The surface this binder covers belongs to a transcriptional repressor. It runs from the face of a helix, across neighbouring helix and strand residues, to a set of loops, and it mixes acidic and basic side chains with aromatic and aliphatic ones. The binder is an antibody Fv, made of the variable domains of a heavy chain (HC) and a light chain (LC).

Target sequence: MQRDTKQRQAIRKAFTDADRPLGPTEVLDLAGEHVDGLGQATVYRAIKAFVDEGWLVPVELPGEPARYELSDKGHHHHFRCRTCGSVFDLVGCVKGLEKLLPKGFKLEDHEILLYGLCDNCA

Starting design: VH: EVQLVESGGGLVQPGGSLRLSCAASGFTFDDYRMSWVRQAPGKGLEWVASIRPFSGKADYADSVKGRFTISADTSKNTAYLQMNSLRAEDTAVYYCARTGLKTGSFLLWGQGTLVTVSS VL: DIQMTQSPSSLSASVGDRVTITCRASQDIYKKLAWYQQKPGKAPKLLIYSASSLQSGVPSRFSGSGSGTDFTLTISSLQPEDFATYYCQQTYTLSATFGQGTKVEIK

In silico complex, binder last:
Amino acid sequence: MQRDTKQRQAIRKAFTDADRPLGPTEVLDLAGEHVDGLGQATVYRAIKAFVDEGWLVPVELPGEPARYELSDKGHHHHFRCRTCGSVFDLVGCVKGLEKLLPKGFKLEDHEILLYGLCDNCA
Amino acid sequence: EVQLVESGGGLVQPGGSLRLSCAASGFTFDDYRMSWVRQAPGKGLEWVASIRPFSGKADYADSVKGRFTISADTSKNTAYLQMNSLRAEDTAVYYCARTGLKTGSFLLWGQGTLVTVSS
Amino acid sequence: DIQMTQSPSSLSASVGDRVTITCRASQDIYKKLAWYQQKPGKAPKLLIYSASSLQSGVPSRFSGSGSGTDFTLTISSLQPEDFATYYCQQTYTLSATFGQGTKVEIK
Repeated sequence: MQRDTKQRQAIRKAFTDADRPLGPTEVLDLAGEHVDGLGQATVYRAIKAFVDEGWLVPVELPGEPARYELSDKGHHHHFRCRTCGSVFDLVGCVKGLEKLLPKGFKLEDHEILLYGLCDNCA
Repeated sequence: EVQLVESGGGLVQPGGSLRLSCAASGFTFDDYRMSWVRQAPGKGLEWVASIRPFSGKADYADSVKGRFTISADTSKNTAYLQMNSLRAEDTAVYYCARTGLKTGSFLLWGQGTLVTVSS
Repeated sequence: DIQMTQSPSSLSASVGDRVTITCRASQDIYKKLAWYQQKPGKAPKLLIYSASSLQSGVPSRFSGSGSGTDFTLTISSLQPEDFATYYCQQTYTLSATFGQGTKVEIK
């Protein structure tokens, strides 16, 4: 078990406060508001440790670097703002996705990614 | 030695208040969502509330919204359930449970504490 | 709000019997389902997570199957210690809804 530090706790706070997928640069900016001297190398190492522990999960969007969010959020989907680049969680789901399948196909999982403008950029 | 220990149950009159405690040990308390699940006598399990201890973000069942408040004190590794405006139908054994990080299921449970609401 | 309906509400069985309990969700929850065993006076014990994954330390006579809306817990050869009440729980949303329970009694 790794010891917590002020920097590691600031990174935890960034993820819990935002409660949405964050890239390492976003994490550095948000956590840096609460602790001085935070560097990108420390952020990458903390994220890797949190993913290894199962506290974070990666969020992969097509053609983009990975972002990370808290695990244990239940079923949810993602929205990508095309202007600011932030990714948001969407609670809820659509029914009837299996109707898109050819006969004999079985739906086992799905991911929904929506694109547009968030409330700040709209 | 991973364990959860509930306390604070007892007899209370309708309209009264009671606070339950769930003391956690043997794991990193801040990392896990903590939940209260209750069971009325002879009845099934009912989820009541959950909290992420580090952020304080909480979720509630509709049946208790506005009356119950879940909280956590990370310095004491303890979750709390403040129950106000208690009703007879709140009579139950109240369990504290820890949510699995990747599964969303409850692997770790406390022993339960009995709350009886009657005149 | 996702409702979980178990069948049957109770059943009687003998040691050695194959026992099957079903759970139906009011909407598609994919494989986000857990099964618990509870004995009188005790906290529930996790048996199955993610619909079919056996929790460590649980005997292999327990198995889970299903996806979508219909799920089954099977005990292949009932043992004396298996007389208990069984609950399903959806893990699809944060509002952890349980089925009403199935009591398995000695015949």

Residues are numbered sequentially along each chain, not by an antibody scheme. Every structure and every shift in binding here comes from computation, not experiment. Each step makes one or more swaps in the parent sequence, meaning the best design so far.

The first step is LC L94Y, in CDR-L3, where the leucine rests against target K73. Predicted binding is essentially unchanged, so the starting design remains the parent sequence. The tyrosine touches both target D72 and K73. Nearby, HC R33 gains a hydrogen bond to the target D72 backbone, and HC R52 trades its earlier contacts for salt bridges with target D19 and D72. None of this brings a clear net benefit.

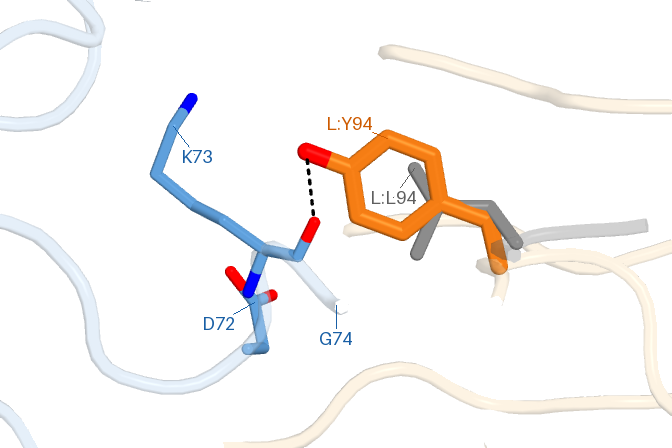
LC L94Y beside target D72, K73 and G74, with the old side chain in gray, the new one in orange and target residues in blue. Each close-up shows one of several predicted models, with close polar atoms joined by dashes; the discussion ignores those that don't recur across predictions.

HC G104L replaces a CDR-H3 glycine that only grazes target D72. The variant outperforms the parent sequence in silico by a wide margin and takes its place. The leucine lies against target D72, probably filling space that glycine, with no side chain, leaves empty. HC R33 and R52 rearrange just as they do in the first step, where nothing is gained, so the new packing is the likelier cause.

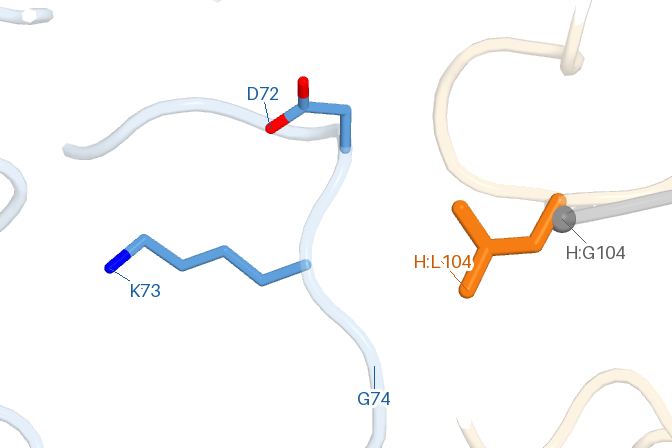
HC G104L with target D72, K73 and G74.

In the same loop, HC L101F puts a ring in place of a leucine that sits on target G54 and W55. The two designs perform about equally in silico, and the leucine stays. Phenylalanine keeps those contacts and reaches target E53, but HC K102 and LC Y30 lose some packing, so gains and losses may cancel.

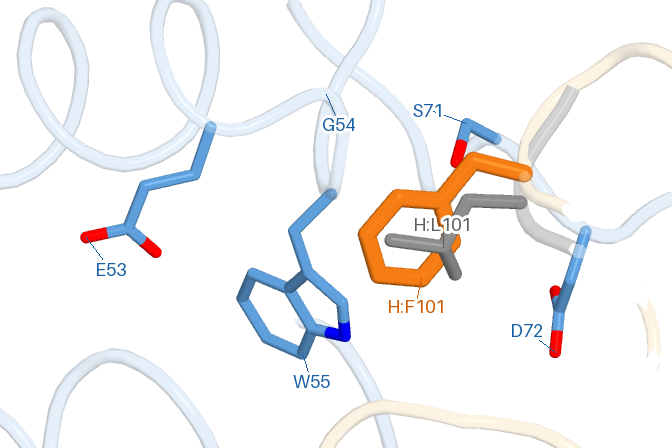
HC L101F with target E53, G54, W55, S71 and D72.

The next step combines HC F54A, HC T103S and LC L94Y. HC F54, in CDR-H2, lies across target R12, K13 and T16. HC T103 has no lasting contact, and LC L94 now only brushes target D72 and G74. The combination is predicted to impair binding severely and is dropped. The alanine reaches only target T16, the serine stays unengaged, and the tyrosine meets target K73. Lost coverage of the helix is a plausible cause, although the alanine is never tested alone.

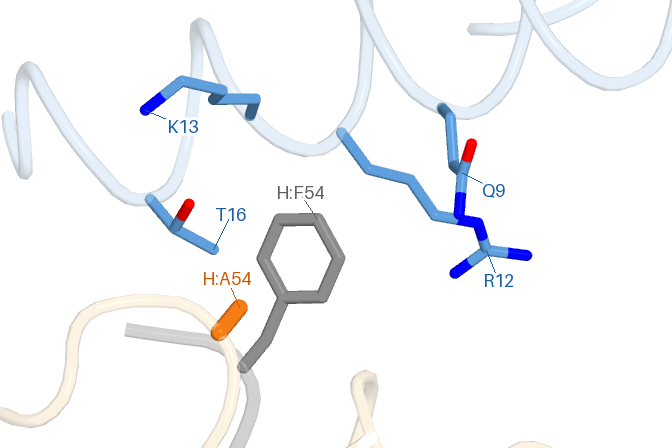
HC F54A with target Q9, R12, K13 and T16.

HC S55F changes the neighbouring serine, which makes glancing contact with target T16. This variant underperforms in silico and is set aside. The ring finds target K13, but HC K57 loses its salt bridge to target D19, and HC R33 its hydrogen bond to the target D72 backbone. The added bulk may push these polar partners out of alignment.

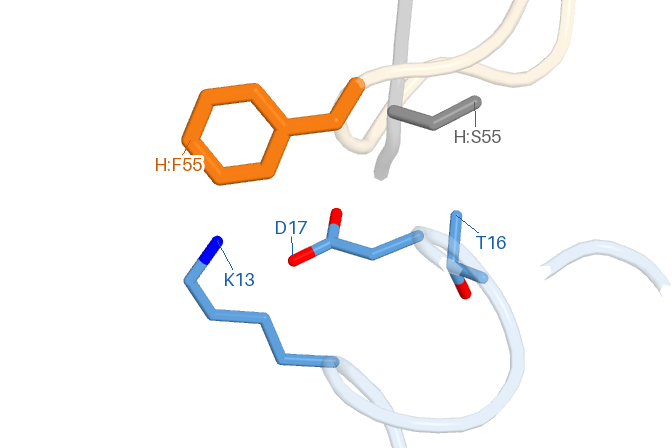
HC S55F with target K13, T16 and D17.

In CDR-H1, HC R33F replaces an arginine that forms a salt bridge with target D72 and a hydrogen bond to its backbone. The swap is predicted to impair binding greatly, and the arginine is kept. The variant cannot be placed reliably on the target, so there are no new contacts to read. Either the missing charge or the rigid ring could be responsible.

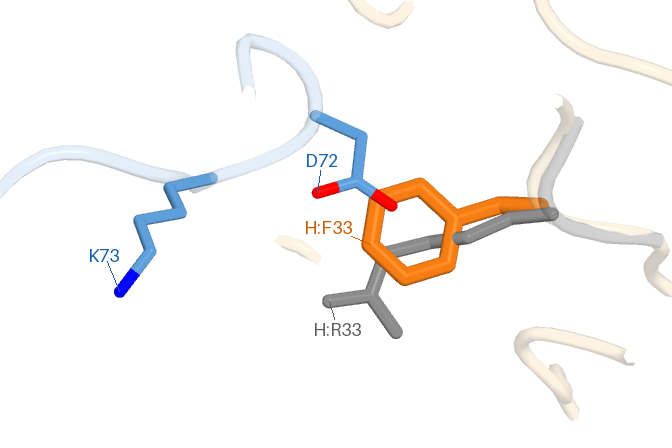
HC R33F, laid onto the parent's pose, with target D72 and K73.

HC R33A shortens that same partner of target D72 to a methyl group. It also underperforms badly in silico, gives no dependable bound structure and is discarded. Alanine is too small to crowd the site, so loss of the arginine's charge and hydrogen bonding explains both results better than bulk does.

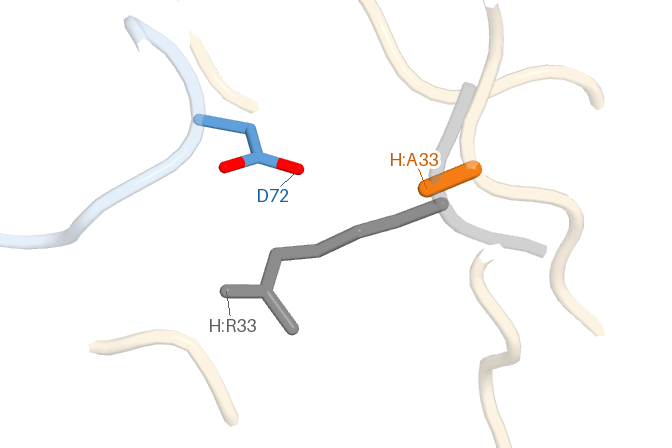
HC R33A with target D72.

LC Y30F removes the hydroxyl from a CDR-L1 tyrosine that lies along target L107, E108, D109 and H110 and hydrogen-bonds to the histidine. The prediction is a near tie, and the parent sequence stands. Phenylalanine gives up the hydrogen bond and the touch on target E108 but keeps the rest, suggesting that the ring supplies most of what this position contributes.

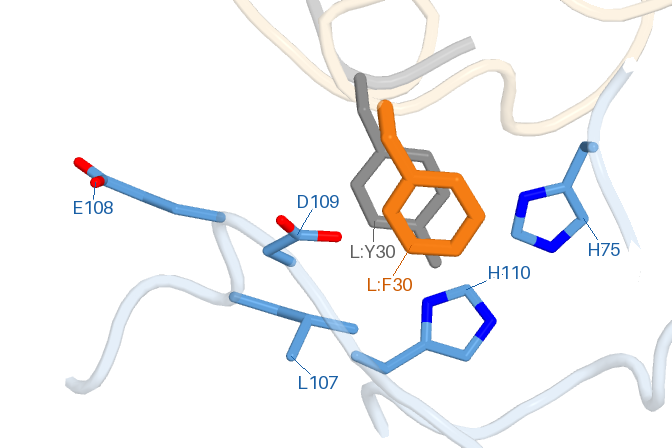
LC Y30F with target H75 and L107 through H110.

HC L101I exchanges the leucine on target G54 and W55 for its isomer. The variant underperforms sharply in silico and is not kept. Isoleucine holds target G54 but misses W55, and HC K102 loses its backbone hydrogen bond with target S71. Leucine and the tolerated phenylalanine both branch farther from the backbone than isoleucine does, so the problem is probably shape rather than hydrophobicity.

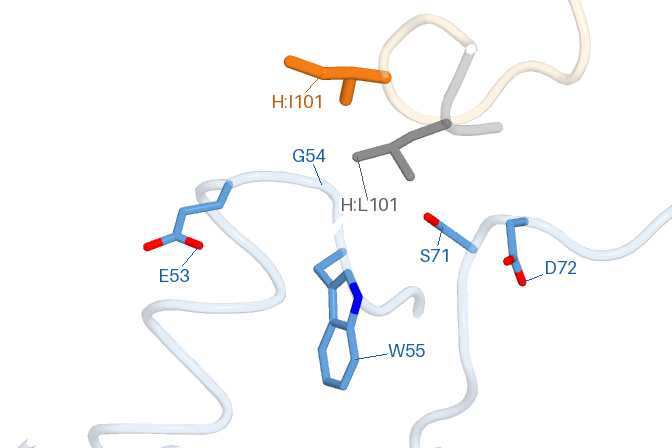
HC L101I with target E53, G54, W55, S71 and D72.

HC R33E reverses the charge of the residue paired with target D72. It is predicted to impair binding heavily, so the parent sequence carries on. No trustworthy complex emerges. A glutamate facing an aspartate would be expected to repel it, though the uncharged replacements suggest that losing the arginine is already enough.

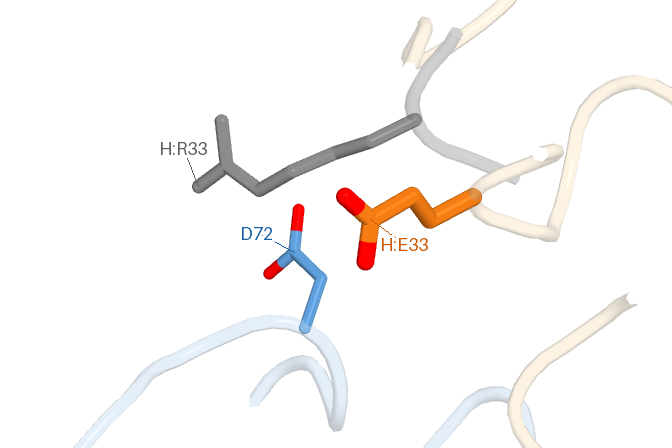
HC R33E with target D72.

HC R33Y, L101H and L104N then arrive together. In the parent sequence, HC R33 and L104 both engage target D72, while HC L101 covers target G54 and W55. The set strongly underperforms in silico and is dropped. Its placement on the target is uncertain, as with the earlier replacements of HC R33, so little can be learned about the other two swaps.

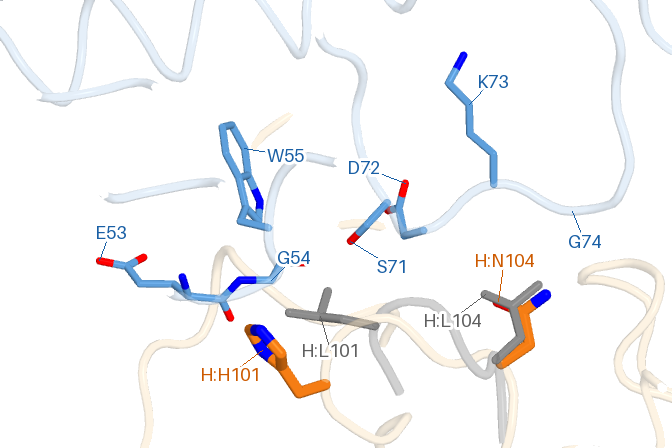
HC L101H and L104N, laid onto the parent's pose, with target E53 through W55 and S71 through G74.

HC D31Y alters a CDR-H1 aspartate that forms a salt bridge with target R12 and touches W55, while sitting near the like-charged target E53. The swap is predicted to improve binding and joins HC G104L in the parent sequence. The tyrosine hydrogen-bonds to target R8 and E53 and nestles among R12, F50, E53 and W55. Meanwhile, HC D30 takes over the salt bridge to target R12. The gain likely comes from relieving a repulsion and filling a partly aromatic patch without leaving the target's arginine unpaired.

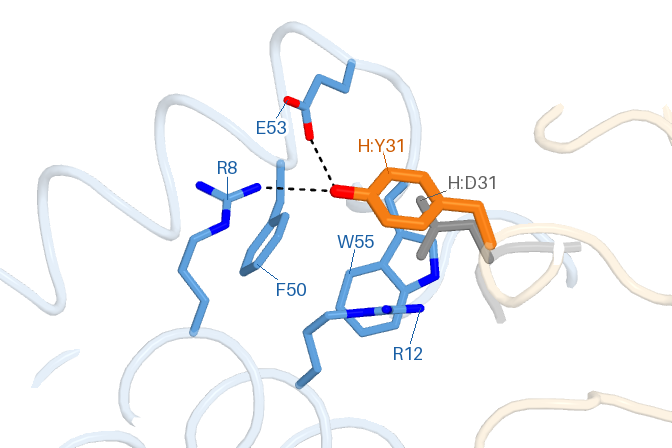
HC D31Y with target R8, R12, F50, E53 and W55.

HC Y31H puts a histidine where that tyrosine spans target R8, R12, F50, E53 and W55. It underperforms the new parent sequence in silico, and tyrosine stays. Histidine manages only a hydrogen bond to target R12 and contact with W55. The smaller ring apparently cannot reach across the patch.

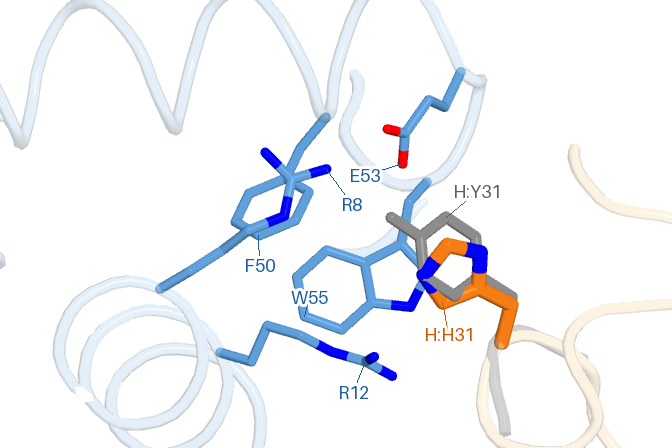
HC Y31H with target R8, R12, F50, E53 and W55.

Another step joins HC R33G, F54H and L101I. Here the arginine holds target D72, the phenylalanine covers target Q9, R12, K13 and T16, and the leucine touches target G54 while bonding backbone to backbone with D72. Together the swaps are predicted to impair binding drastically, and none is retained. The bound arrangement is too uncertain to interpret. Removing HC R33 and introducing HC I101 are each costly in other steps, so the histidine's share is unknown.

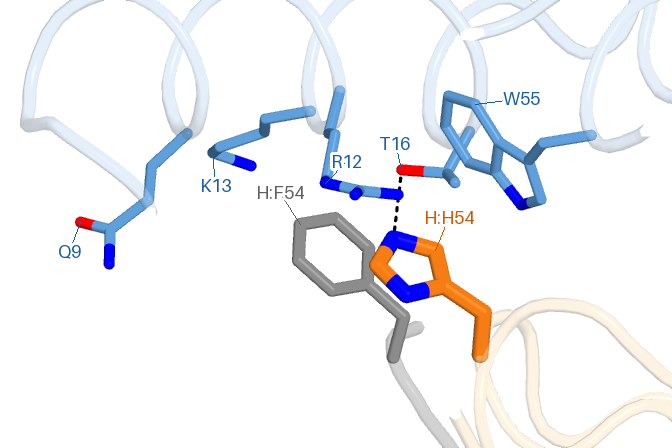
HC F54H with target Q9, R12, K13, T16 and W55.

HC T28P, HC F54L and LC Y92F are also made at once. The threonine has no persistent target contact, the phenylalanine lies on the helix from target Q9 to T16, and the tyrosine rests on target H75 with both backbone and side-chain hydrogen bonds. This variant outperforms the parent sequence in silico, and all three swaps are carried forward. The leucine still covers target R12, K13 and T16, and LC F92 keeps the packing and backbone bond with target H75. HC D30 gains a hydrogen bond to target Q9, and HC Y31 gains one to target W55 while losing some packing. The proline makes no steady contact but might stiffen CDR-H1. No single swap can be given the credit.

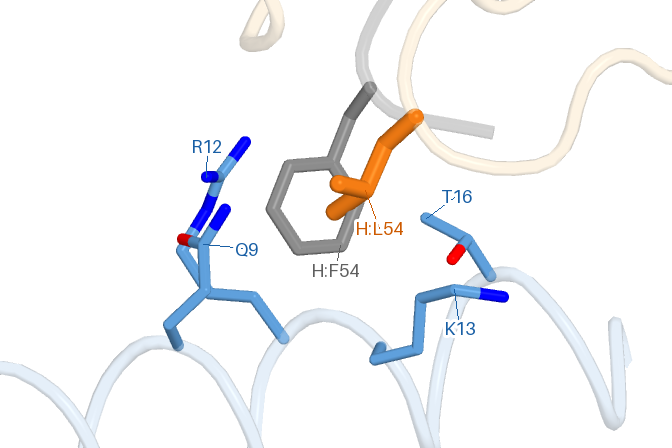
HC F54L with target Q9, R12, K13 and T16.

HC Y31D, L54F and L104G return three positions to their starting residues. Beforehand, the tyrosine engages target R12, E53 and W55, HC L54 lies on the helix, and HC L104 presses against target D72 and K73. The variant underperforms by a large margin in silico and is set aside. The aspartate again sits near target E53, the glycine scarcely reaches target D72, and HC R52 loses its salt bridges. The phenylalanine still covers the helix, so the other two swaps are the likelier causes, in line with the earlier single swaps.

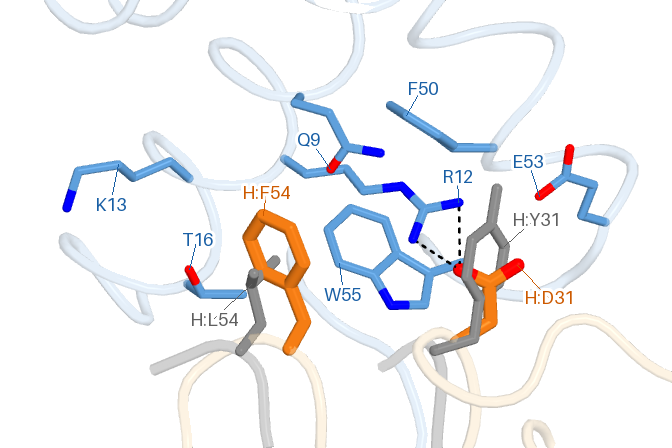
HC Y31D and L54F with target Q9, R12, K13, T16, F50, E53 and W55.

LC K32R replaces a CDR-L1 lysine that has no regular partner on the target. Predicted binding hardly moves, and the lysine remains. The arginine only skims target H75 and D109, probably too loosely to matter.

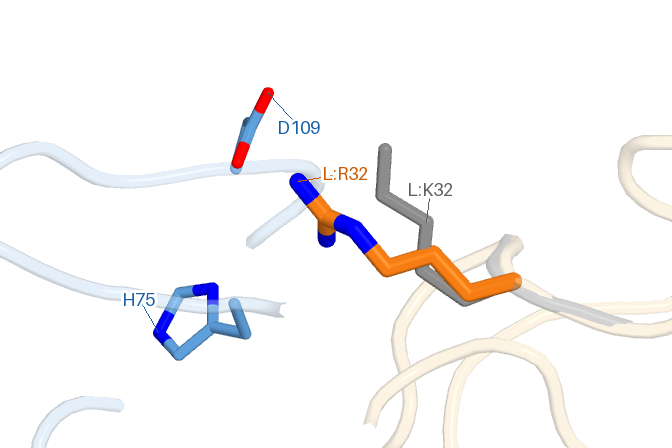
LC K32R with target H75 and D109.

The best design overall carries HC T28P, D31Y, F54L and G104L together with LC Y92F. It far outperforms the starting design in silico, and its interface is modelled with confidence.

Final design: VH: EVQLVESGGGLVQPGGSLRLSCAASGFPFDYYRMSWVRQAPGKGLEWVASIRPLSGKADYADSVKGRFTISADTSKNTAYLQMNSLRAEDTAVYYCARTGLKTLSFLLWGQGTLVTVSS VL: DIQMTQSPSSLSASVGDRVTITCRASQDIYKKLAWYQQKPGKAPKLLIYSASSLQSGVPSRFSGSGSGTDFTLTISSLQPEDFATYYCQQTFTLSATFGQGTKVEIK

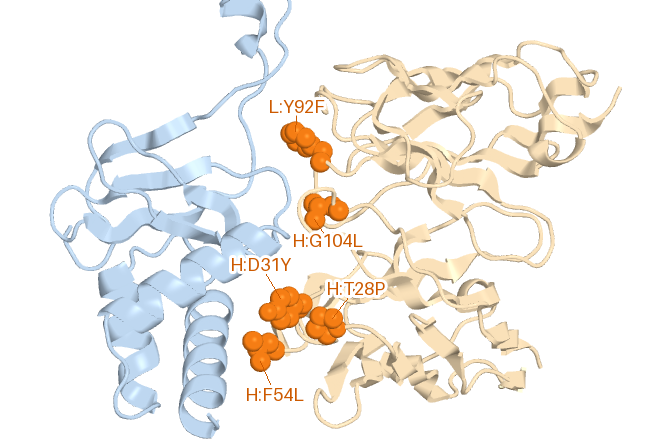
The whole final complex, with the target in pale blue, the binder in pale orange and side chains that differ from the start as orange spheres.

The predictions favor a binder built around target D72, with an arginine at HC 33 to pair with it and a leucine at HC 104 to lie against it. They prefer tyrosine at HC 31, where it can cover target R12 and W55 and hydrogen-bond to E53. They also point to a sizeable hydrophobic residue, leucine or phenylalanine, both at HC 54 on the target helix and at HC 101 beside target W55. Salt bridges from HC D30 to target R12, HC R52 to target D19 and D72, and HC K57 to target D19 appear to support this core, although those positions are never varied.

The light chain lays aromatic rings from LC 30 and LC 92 on target H110 and H75, and neither seems to need a hydroxyl. The larger side chains tried at LC 32 and LC 94 add no predicted benefit. The predictions argue against replacing HC R33, and against aspartate or histidine at HC 31, a bulky ring at HC 55, isoleucine at HC 101, glycine at HC 104 and, less certainly, alanine at HC 54.